Side-chain replacements in a minibinder against a VapC45 PIN-like protein

The starting design was a 72-residue, three-helix minibinder that sat with its second and third helices against the target, a VapC45 PIN-like domain-containing protein from Actinomycetes. All structures here were modeled, and the effects on binding are computed estimates that no experiment has tested.

Target sequence: MPPIDPQSLRFFVDETSLGVGRALALLRRDVIHTNHRLIPEVPLGTLDDDWIPKVAARDLVVITRDKRIRTKHAKAMLYAQSGLRVFWLAGKKDLSNWETMCLLTRRWNDIEREIKERGPGPWFMAINEAKLSDMRIRFQGLS

Starting binder sequence: DAEFEAELDNDTDDEAYALMLRLGIRIRAAQRRVQRARDRGEVDPDAQAELNRAKRQLRRMLRRKFGDDDDD

Structure prediction before any mutation:
């Protein structure tokens, strides 16, 4: 097989879903993940403050399970100010790697459509068993 | 800033989410302007001021809506 052109890369899977990221990268030539040879600046254990700007500079769409984007203002700030386009793997329970691969395969055409329709970031979508939707964030009220 | 703060008090969750994204877009646009000037060996003070203002607004909005973060 010809070498992967780094300019053809489209997706990054972070460390929260590393098994899924590795599986996708074996099946698709446009997916990389944490610790992938084609993004050596993001080894295992790279903090969000460090990998998010590096992934954003490569204009990659992020797939993650990181719940803190929904619940921590510093994480929401980091994602929004970096302009990331994010698909969040949502669910009431942790799916196995196999179940997650089945979900992503079933929804991949929807993922491609949303990327095309939404255009440049920032934006955040949830992937659920039934559909893709905007990520639901419940803001606390301050008084 | 008073107009910005008043808007925050009345936002629904959907309105707050949209504001977060709009502020992110403003930050990215200002960052590109700052970087283009830097690539020319210059400073664009208006772009820097817009970047700082948009970051302050996003930070205040997020702190107001989420509350202060706890370290995990």
């Amino acid at each position: 097989m010809p070498p992967i052109d780094p300019q053809s890369l489209r997706f990054f899977v972070d460390e929260t879903s590393l098994g899924v990221g590795r599986a996708l990268a074996l099946l698709r030539r446009d997916v990389i993940h944490t610790n992938h040879r084609l993004i050596p600046e993001v080894p295992l254990g790279t903090l969000d403050d460090d990998w998010i700007p590096k992934v954003a500079a490569r204009d990659l769409v992020v797939i993650t399970r990181d719940k803190r984007i929904r619940t921590k203002h510093a994480k929401a700030m980091l994602y929004a100010q970096s302009g990331l386009r994010v698909f969040w793997l949502a669910g009431k329970k942790d799916l196995s790697n196999w179940e997650t691969m089945c979900l992503l395969t079933r929804r991949w055409n929807d993922i491609e459509r949303e990327i095309k329709e939404r255009g440049p970031g920032p934006w955040f979508m949830a992937i659920n068993e039934a559909k893709l939707s905007d990520m639901r964030i419940r803001f606390q009220g301050l008084s | 800033d008073a107009e910005f703060e008043a808007e925050l008090d009345n936002d629904t969750d959907d309105e707050a989410y949209a504001l977060m994204l709009r502020l992110g877009i403003r930050i990215r646009a200002a960052q590109r302007r700052v970087q283009r000037a830097r690539d020319r060996g210059e400073v664009d003070p208006d772009a820097q001021a817009e970047l700082n203002r948009a970051k302050r607004q996003l930070r205040r909005m997020l702190r107001r809506k989420f509350g202060d973060d706890d370290d995990d």

Binder helix 2 lay across the target's Trp123 and Phe124 strand and the loop carrying Ile137 and Phe139, and reached as far as target Gln81 to Gly83. Binder helix 3 followed the target helix bearing His73, Ala76 and Met77 and also met target Phe139. The binder's acidic tail continued past target Lys72 and His73. Each trial made one replacement in the parent sequence, meaning the best design up to that point.

Trial 1, p.Arg64Lys in helix 3, scored level with the parent sequence. Neither arginine nor lysine made a lasting contact with the target, and the exchange preserved the positive charge, so there was probably little to gain or lose. Arg64 stayed.

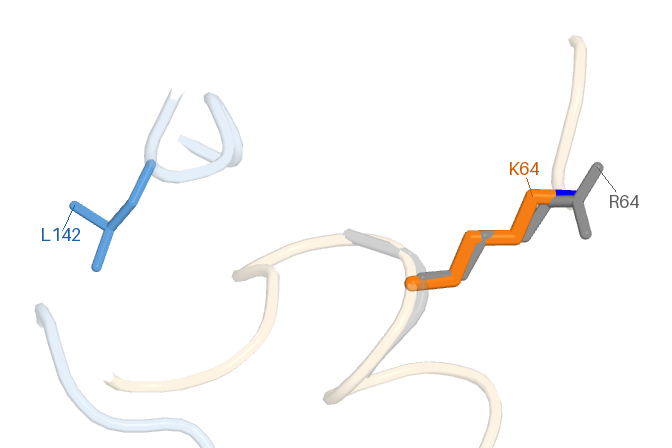
Binder p.Arg64Lys near target Leu142, with the old side chain in gray, the new one in orange and the target residue in blue. These views use one predicted model apiece and draw its polar contacts as dashes; the text counts only contacts that most of the models share.

In trial 2, p.Lys65Met was predicted to bind more weakly. Lys65, late in helix 3, had rested against target Phe139 and shared a backbone hydrogen bond with target Gln140. The variant could not be placed reliably and was dropped. Methionine has the same backbone groups, so the lost charge may have mattered, though no contact showed this.

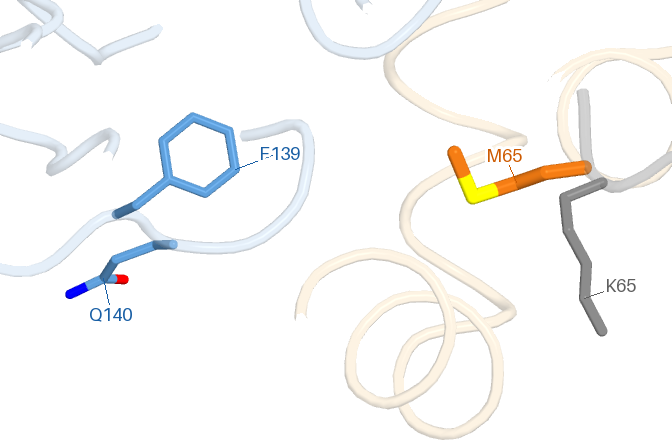
Binder p.Lys65Met with target Phe139 and Gln140.

Trial 3 introduced p.Phe66Ser, which scored below the parent sequence and was discarded. At the end of helix 3, the phenylalanine ring had sat among target Arg70, Thr71, His73, Ala76, Ile137 and Phe139. With serine, the binder's placement became uncertain. A small polar side chain presumably left too much of this space empty.

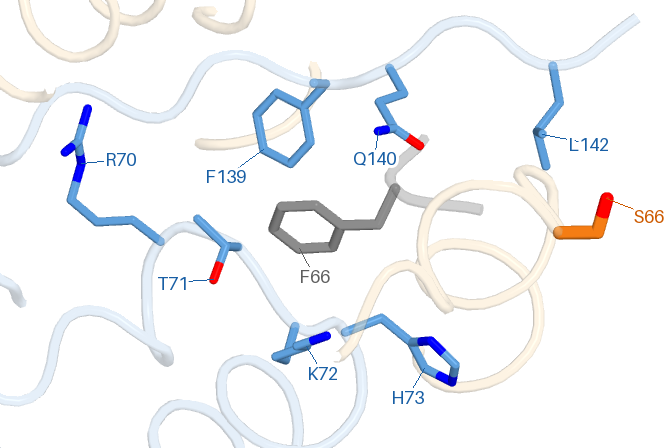
Binder p.Phe66Ser, laid onto the earlier design's pose, with target Arg70 to His73, Phe139, Gln140 and Leu142.

Trial 4, p.Phe66Met, scored far above the parent sequence and was carried forward. Methionine kept most of the ring's neighbors, exchanged target Arg70 for Lys72, and added a hydrogen bond from its backbone to target Gln140. Read alongside the serine result, this suggested that the site favored a substantial nonpolar side chain, with a flexible one fitting more comfortably than a rigid ring.

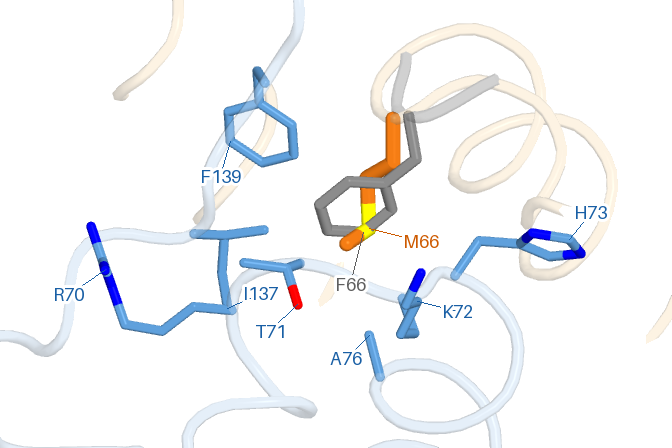
Binder p.Phe66Met among target Arg70 to His73, Ala76, Ile137 and Phe139.

With p.Asp11Leu in trial 5, the design was predicted to bind much more tightly and became the parent sequence. Neither residue at this position, in the loop before helix 2, held a steady target contact. Elsewhere, binder Tyr17 stopped packing against target Phe124, and binder Arg28 lost target Ser82. The contacts therefore did not explain the gain, which may have come from the binder's own shape or reduced negative charge.

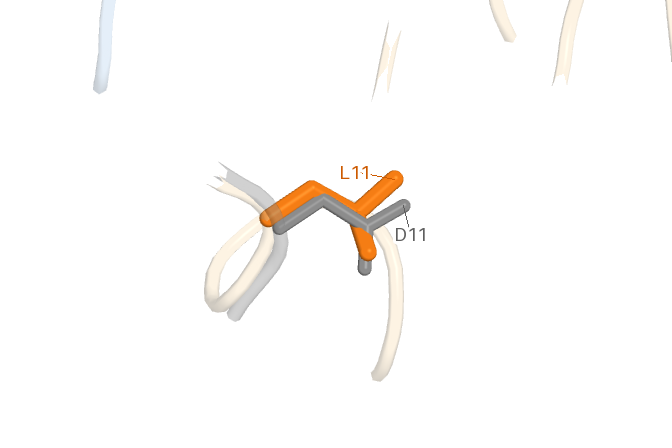
Binder p.Asp11Leu, with no target residue close enough to be drawn.

Trial 6, p.Asp13Phe in helix 2, scored above the parent sequence and was kept. Aspartate had touched only target Phe139, whereas phenylalanine also reached target Arg136 and Ile137. Binder Arg28 regained target Ser82 as well. An aromatic ring probably suited this largely nonpolar patch better than a carboxylate, which is costly to remove from water.

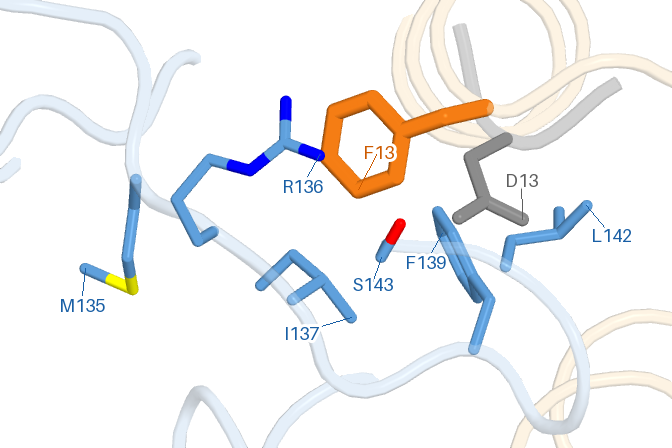
Binder p.Asp13Phe with target Met135 to Ile137, Phe139, Leu142 and Ser143.

In trial 7, p.Asp68Pro left predicted binding essentially unchanged. Both residues only grazed target His73 from the binder's tail. The backbone hydrogen bond from binder Met66 to target Gln140, by then absent from the parent sequence, reappeared. That bond and proline's stiffer backbone brought no net benefit, and Asp68 remained.

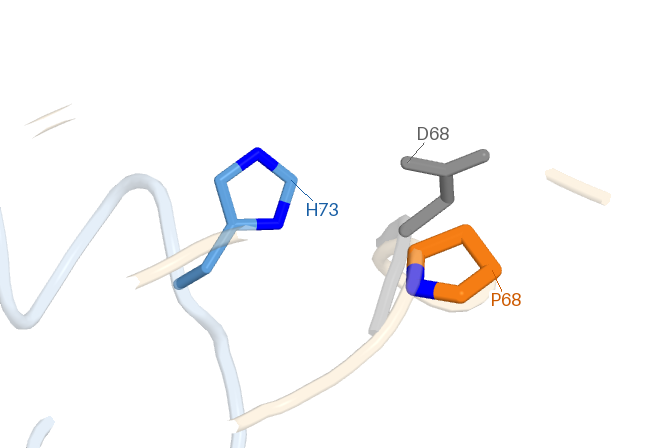
Binder p.Asp68Pro beside target His73.

Trial 8, p.Leu21Arg in helix 2, scored about the same as the parent sequence. Leucine had lain against target Trp123 and Phe124. Arginine kept Trp123 and hydrogen-bonded to the backbone of target Arg118, Pro120 and Pro122, while binder Leu58 gained target Ala80 and Gln81. These additions may only have offset the lost nonpolar contact and the cost of partly burying a charge. Leu21 was retained.

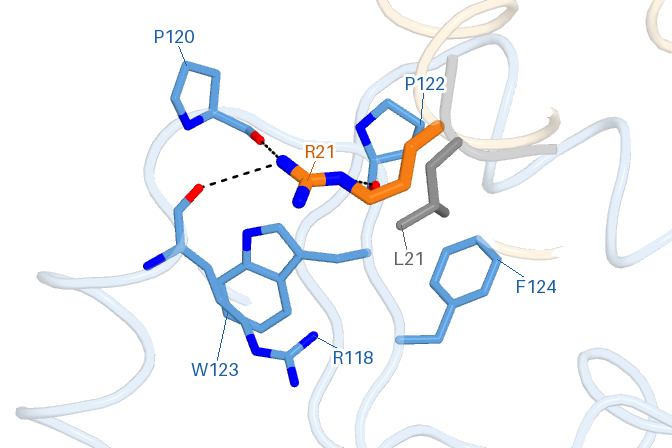
Binder p.Leu21Arg with target Arg118, Pro120, Pro122, Trp123 and Phe124.

The p.Met61Gln variant of trial 9 was predicted to bind much more weakly and was set aside. Met61 in helix 3 had pressed against target Phe139, and with glutamine the model found no dependable arrangement of the complex. The side chains are similar in size, so the likely problem was a polar amide where the aromatic ring had had a nonpolar partner.

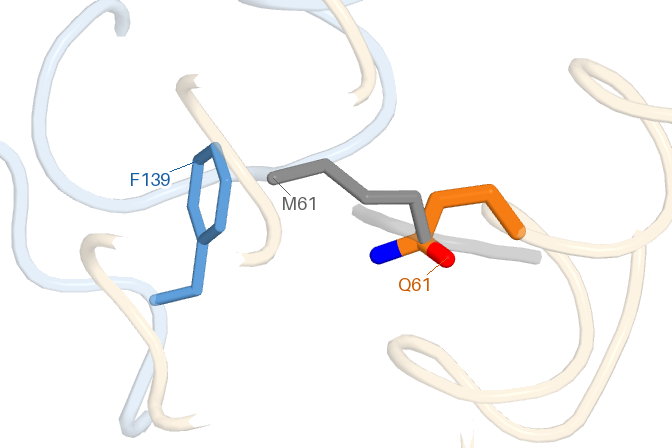
Binder p.Met61Gln beside target Phe139.

Trial 10 tested p.Ile25Phe in helix 2, which scored on a par with the parent sequence. Isoleucine had skimmed target Gly121 and Pro122, and phenylalanine extended that faint contact to Pro120. Binder Arg28 also gained a hydrogen bond to the backbone of target Ser82. Extra bulk at this rim apparently found little to grip, and it was not adopted.

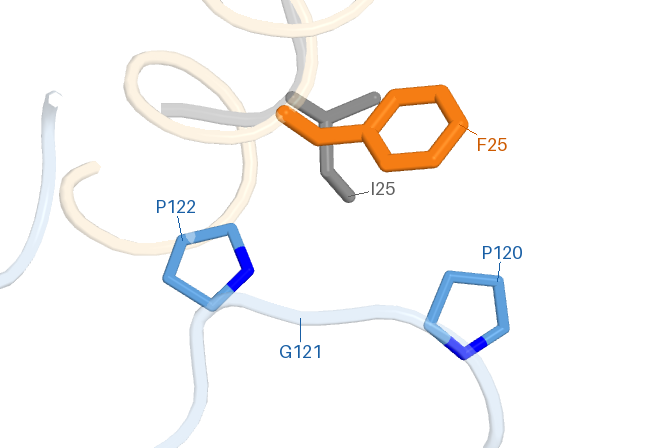
Binder p.Ile25Phe near target Pro120, Gly121 and Pro122.

Trial 11, p.Lys55Leu in helix 3, scored far below the parent sequence. Lysine had leaned on target Met77, but leucine appeared against target Trp98, Cys102 and Thr105, and binder Arg28 lost target Ser82 and Gly83. The new contacts lay on a different patch, suggesting that the modeled binder had shifted from its original seat. Lys55 was kept.

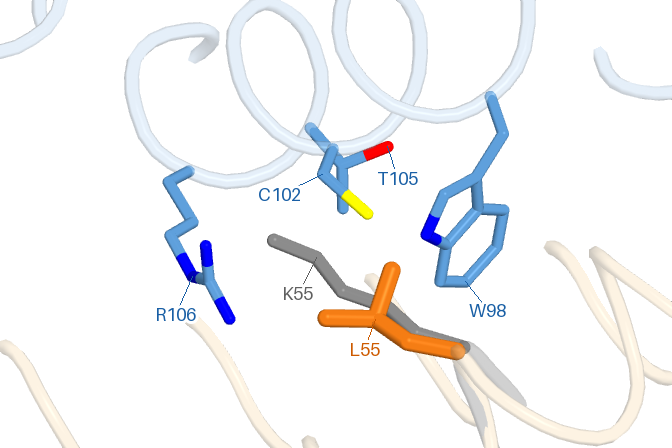
Binder p.Lys55Leu, with the old binder laid onto the new pose, near target Trp98, Cys102, Thr105 and Arg106.

In trial 12, p.Asp72Glu at the tip of the tail made no appreciable difference to predicted binding. Binder Asp72 had formed a salt bridge with target Lys72, while the longer glutamate found no stable partner. A salt bridge at a mobile chain end often contributes little, which may explain the tolerance. The parent sequence stood.

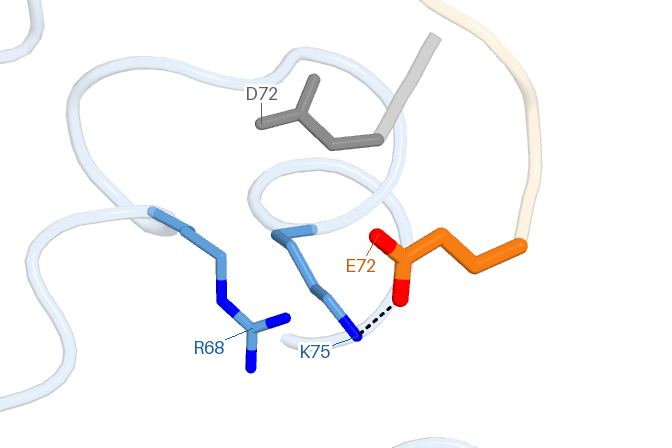
Binder p.Asp72Glu, with the old binder laid onto the new pose, near target Arg68 and Lys75.

Trial 13, p.Arg59Lys in helix 3, scored roughly even with the parent sequence and was not carried forward. Both residues rested against target Met77. Each has a hydrocarbon stem beneath its positive tip, and either stem could plausibly supply that contact.

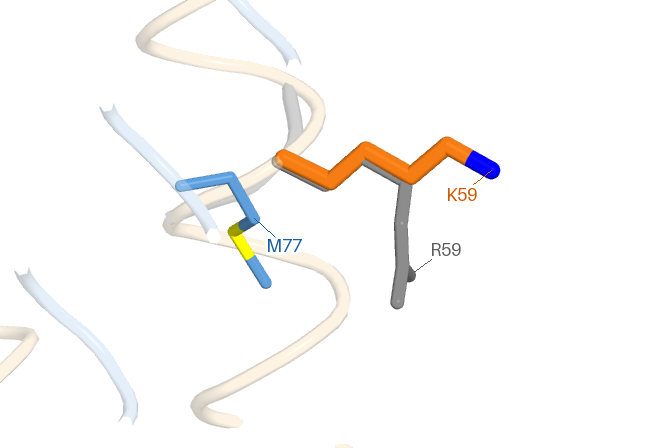
Binder p.Arg59Lys beside target Met77.

With p.Glu7Phe in trial 14, the design was predicted to bind far more weakly. Neither residue engaged the target steadily from helix 1, although binder Leu21 lost its contact with target Trp123. Local contacts offered no explanation, but a bulky ring in place of a charged residue may have disturbed the binder's helices or their placement. Glu7 stayed.

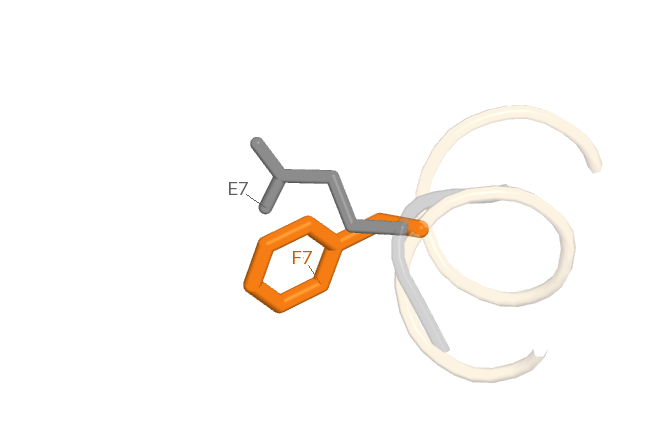
Binder p.Glu7Phe, with the old binder laid onto the new pose and no target residue close enough to be drawn.

Trial 15, p.Leu62Phe in helix 3, scored far below the parent sequence and was rejected. Leucine had fitted against target Ala76 and Met77. Phenylalanine kept both and added target His73 and Ala80, while binder Arg28 lost target Ser82. Although it touched more of the target, the ring may have been too bulky for the space between the helices.

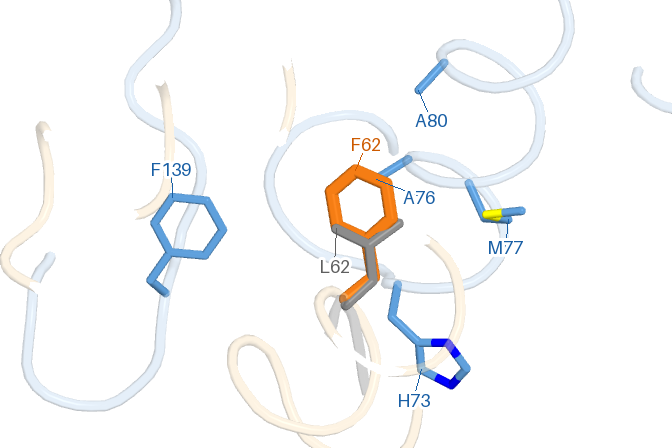
Binder p.Leu62Phe with target His73, Ala76, Met77, Ala80 and Phe139.

In trial 16, p.Arg28Tyr in helix 2 was predicted to bind more weakly. Arginine had stretched to target Ser82 and Gly83 at the end of a helix, whereas tyrosine made no persistent contact. A long, positive side chain probably suited this spot, since backbone carbonyls are typically exposed where a helix finishes. Arg28 remained.

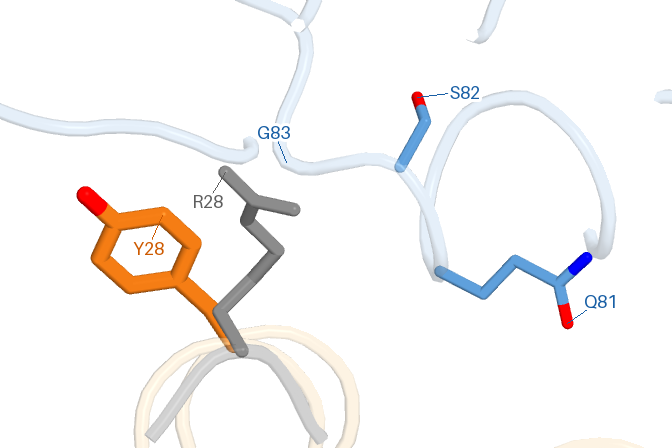
Binder p.Arg28Tyr near target Gln81, Ser82 and Gly83.

Trial 17 introduced p.Tyr17Glu in helix 2, which scored far below the parent sequence and was dropped. Tyrosine had hydrogen-bonded to the backbone of target Phe124 and lain against target Asp134 and Ile137. Glutamate only brushed target Met135 to Ile137 and Phe139. Binder Leu21 lost target Trp123, though binder Met66 recovered its backbone bond to target Gln140. The shorter, charged side chain seemingly could replace neither the ring's surface nor the hydroxyl's reach.

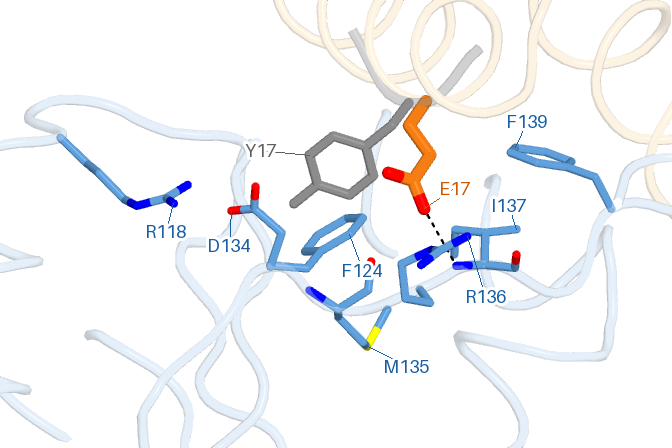
Binder p.Tyr17Glu with target Arg118, Phe124, Asp134 to Ile137 and Phe139.

Trial 18, p.Arg63Ser in helix 3, scored much the same as the parent sequence. Arginine had both touched and hydrogen-bonded to target His73, and serine kept the contact without the bond. That bond appeared dispensable, perhaps because the binder's tail also engaged this histidine. Arg63 was left in place.

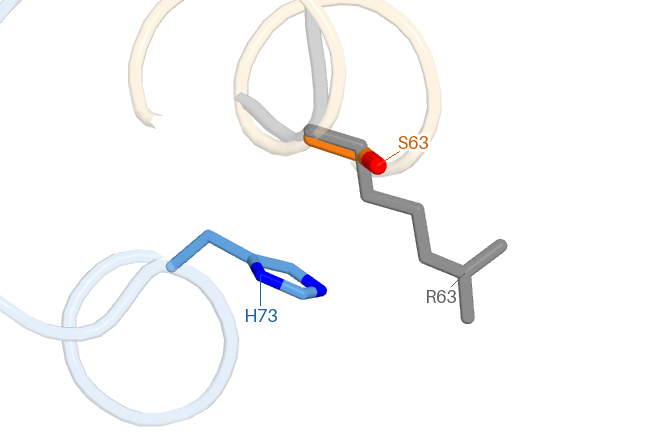
Binder p.Arg63Ser beside target His73.

The best design overall combined p.Phe66Met, p.Asp11Leu and p.Asp13Phe. It scored far above the starting design, and its interface was modeled with confidence.

Final binder sequence: DAEFEAELDNLTFDEAYALMLRLGIRIRAAQRRVQRARDRGEVDPDAQAELNRAKRQLRRMLRRKMGDDDDD

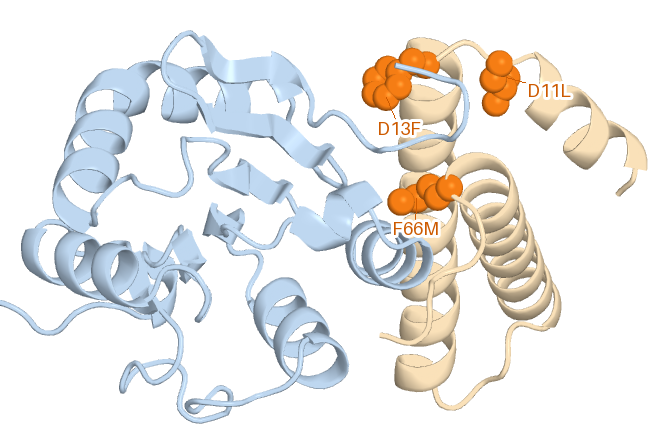
The whole final complex, with the target in pale blue, the binder in pale orange and the side chains that differ from the start as orange spheres.

The predictions favored a binder that surrounded target Ile137 and Phe139 with nonpolar side chains: phenylalanine at binder position 13, methionine at 61 and 66, and a tyrosine at 17 that also bonded to the target backbone. Binder Ala16 and Met20 shared this patch but were never varied. Along the target's Met77 helix, the models preferred leucine to phenylalanine at binder position 62. They also favored keeping the long, positive binder residues Arg28, Lys55 and Lys65 and, for reasons the contacts left unclear, Leu11 and Glu7 away from the interface.

The changes to avoid, by these predictions, were serine at binder position 66, glutamine at 61, glutamate at 17, aromatic rings at 7, 28, 62 and 66, and nonpolar substitutes for the lysines at 55 and 65. Binder positions 21, 25, 59, 63, 64, 68 and 72 tolerated the replacements tried without benefiting. Matching side-chain shape and polarity to the central patch appeared to matter more for predicted binding than adding contacts or hydrogen bonds at its edges.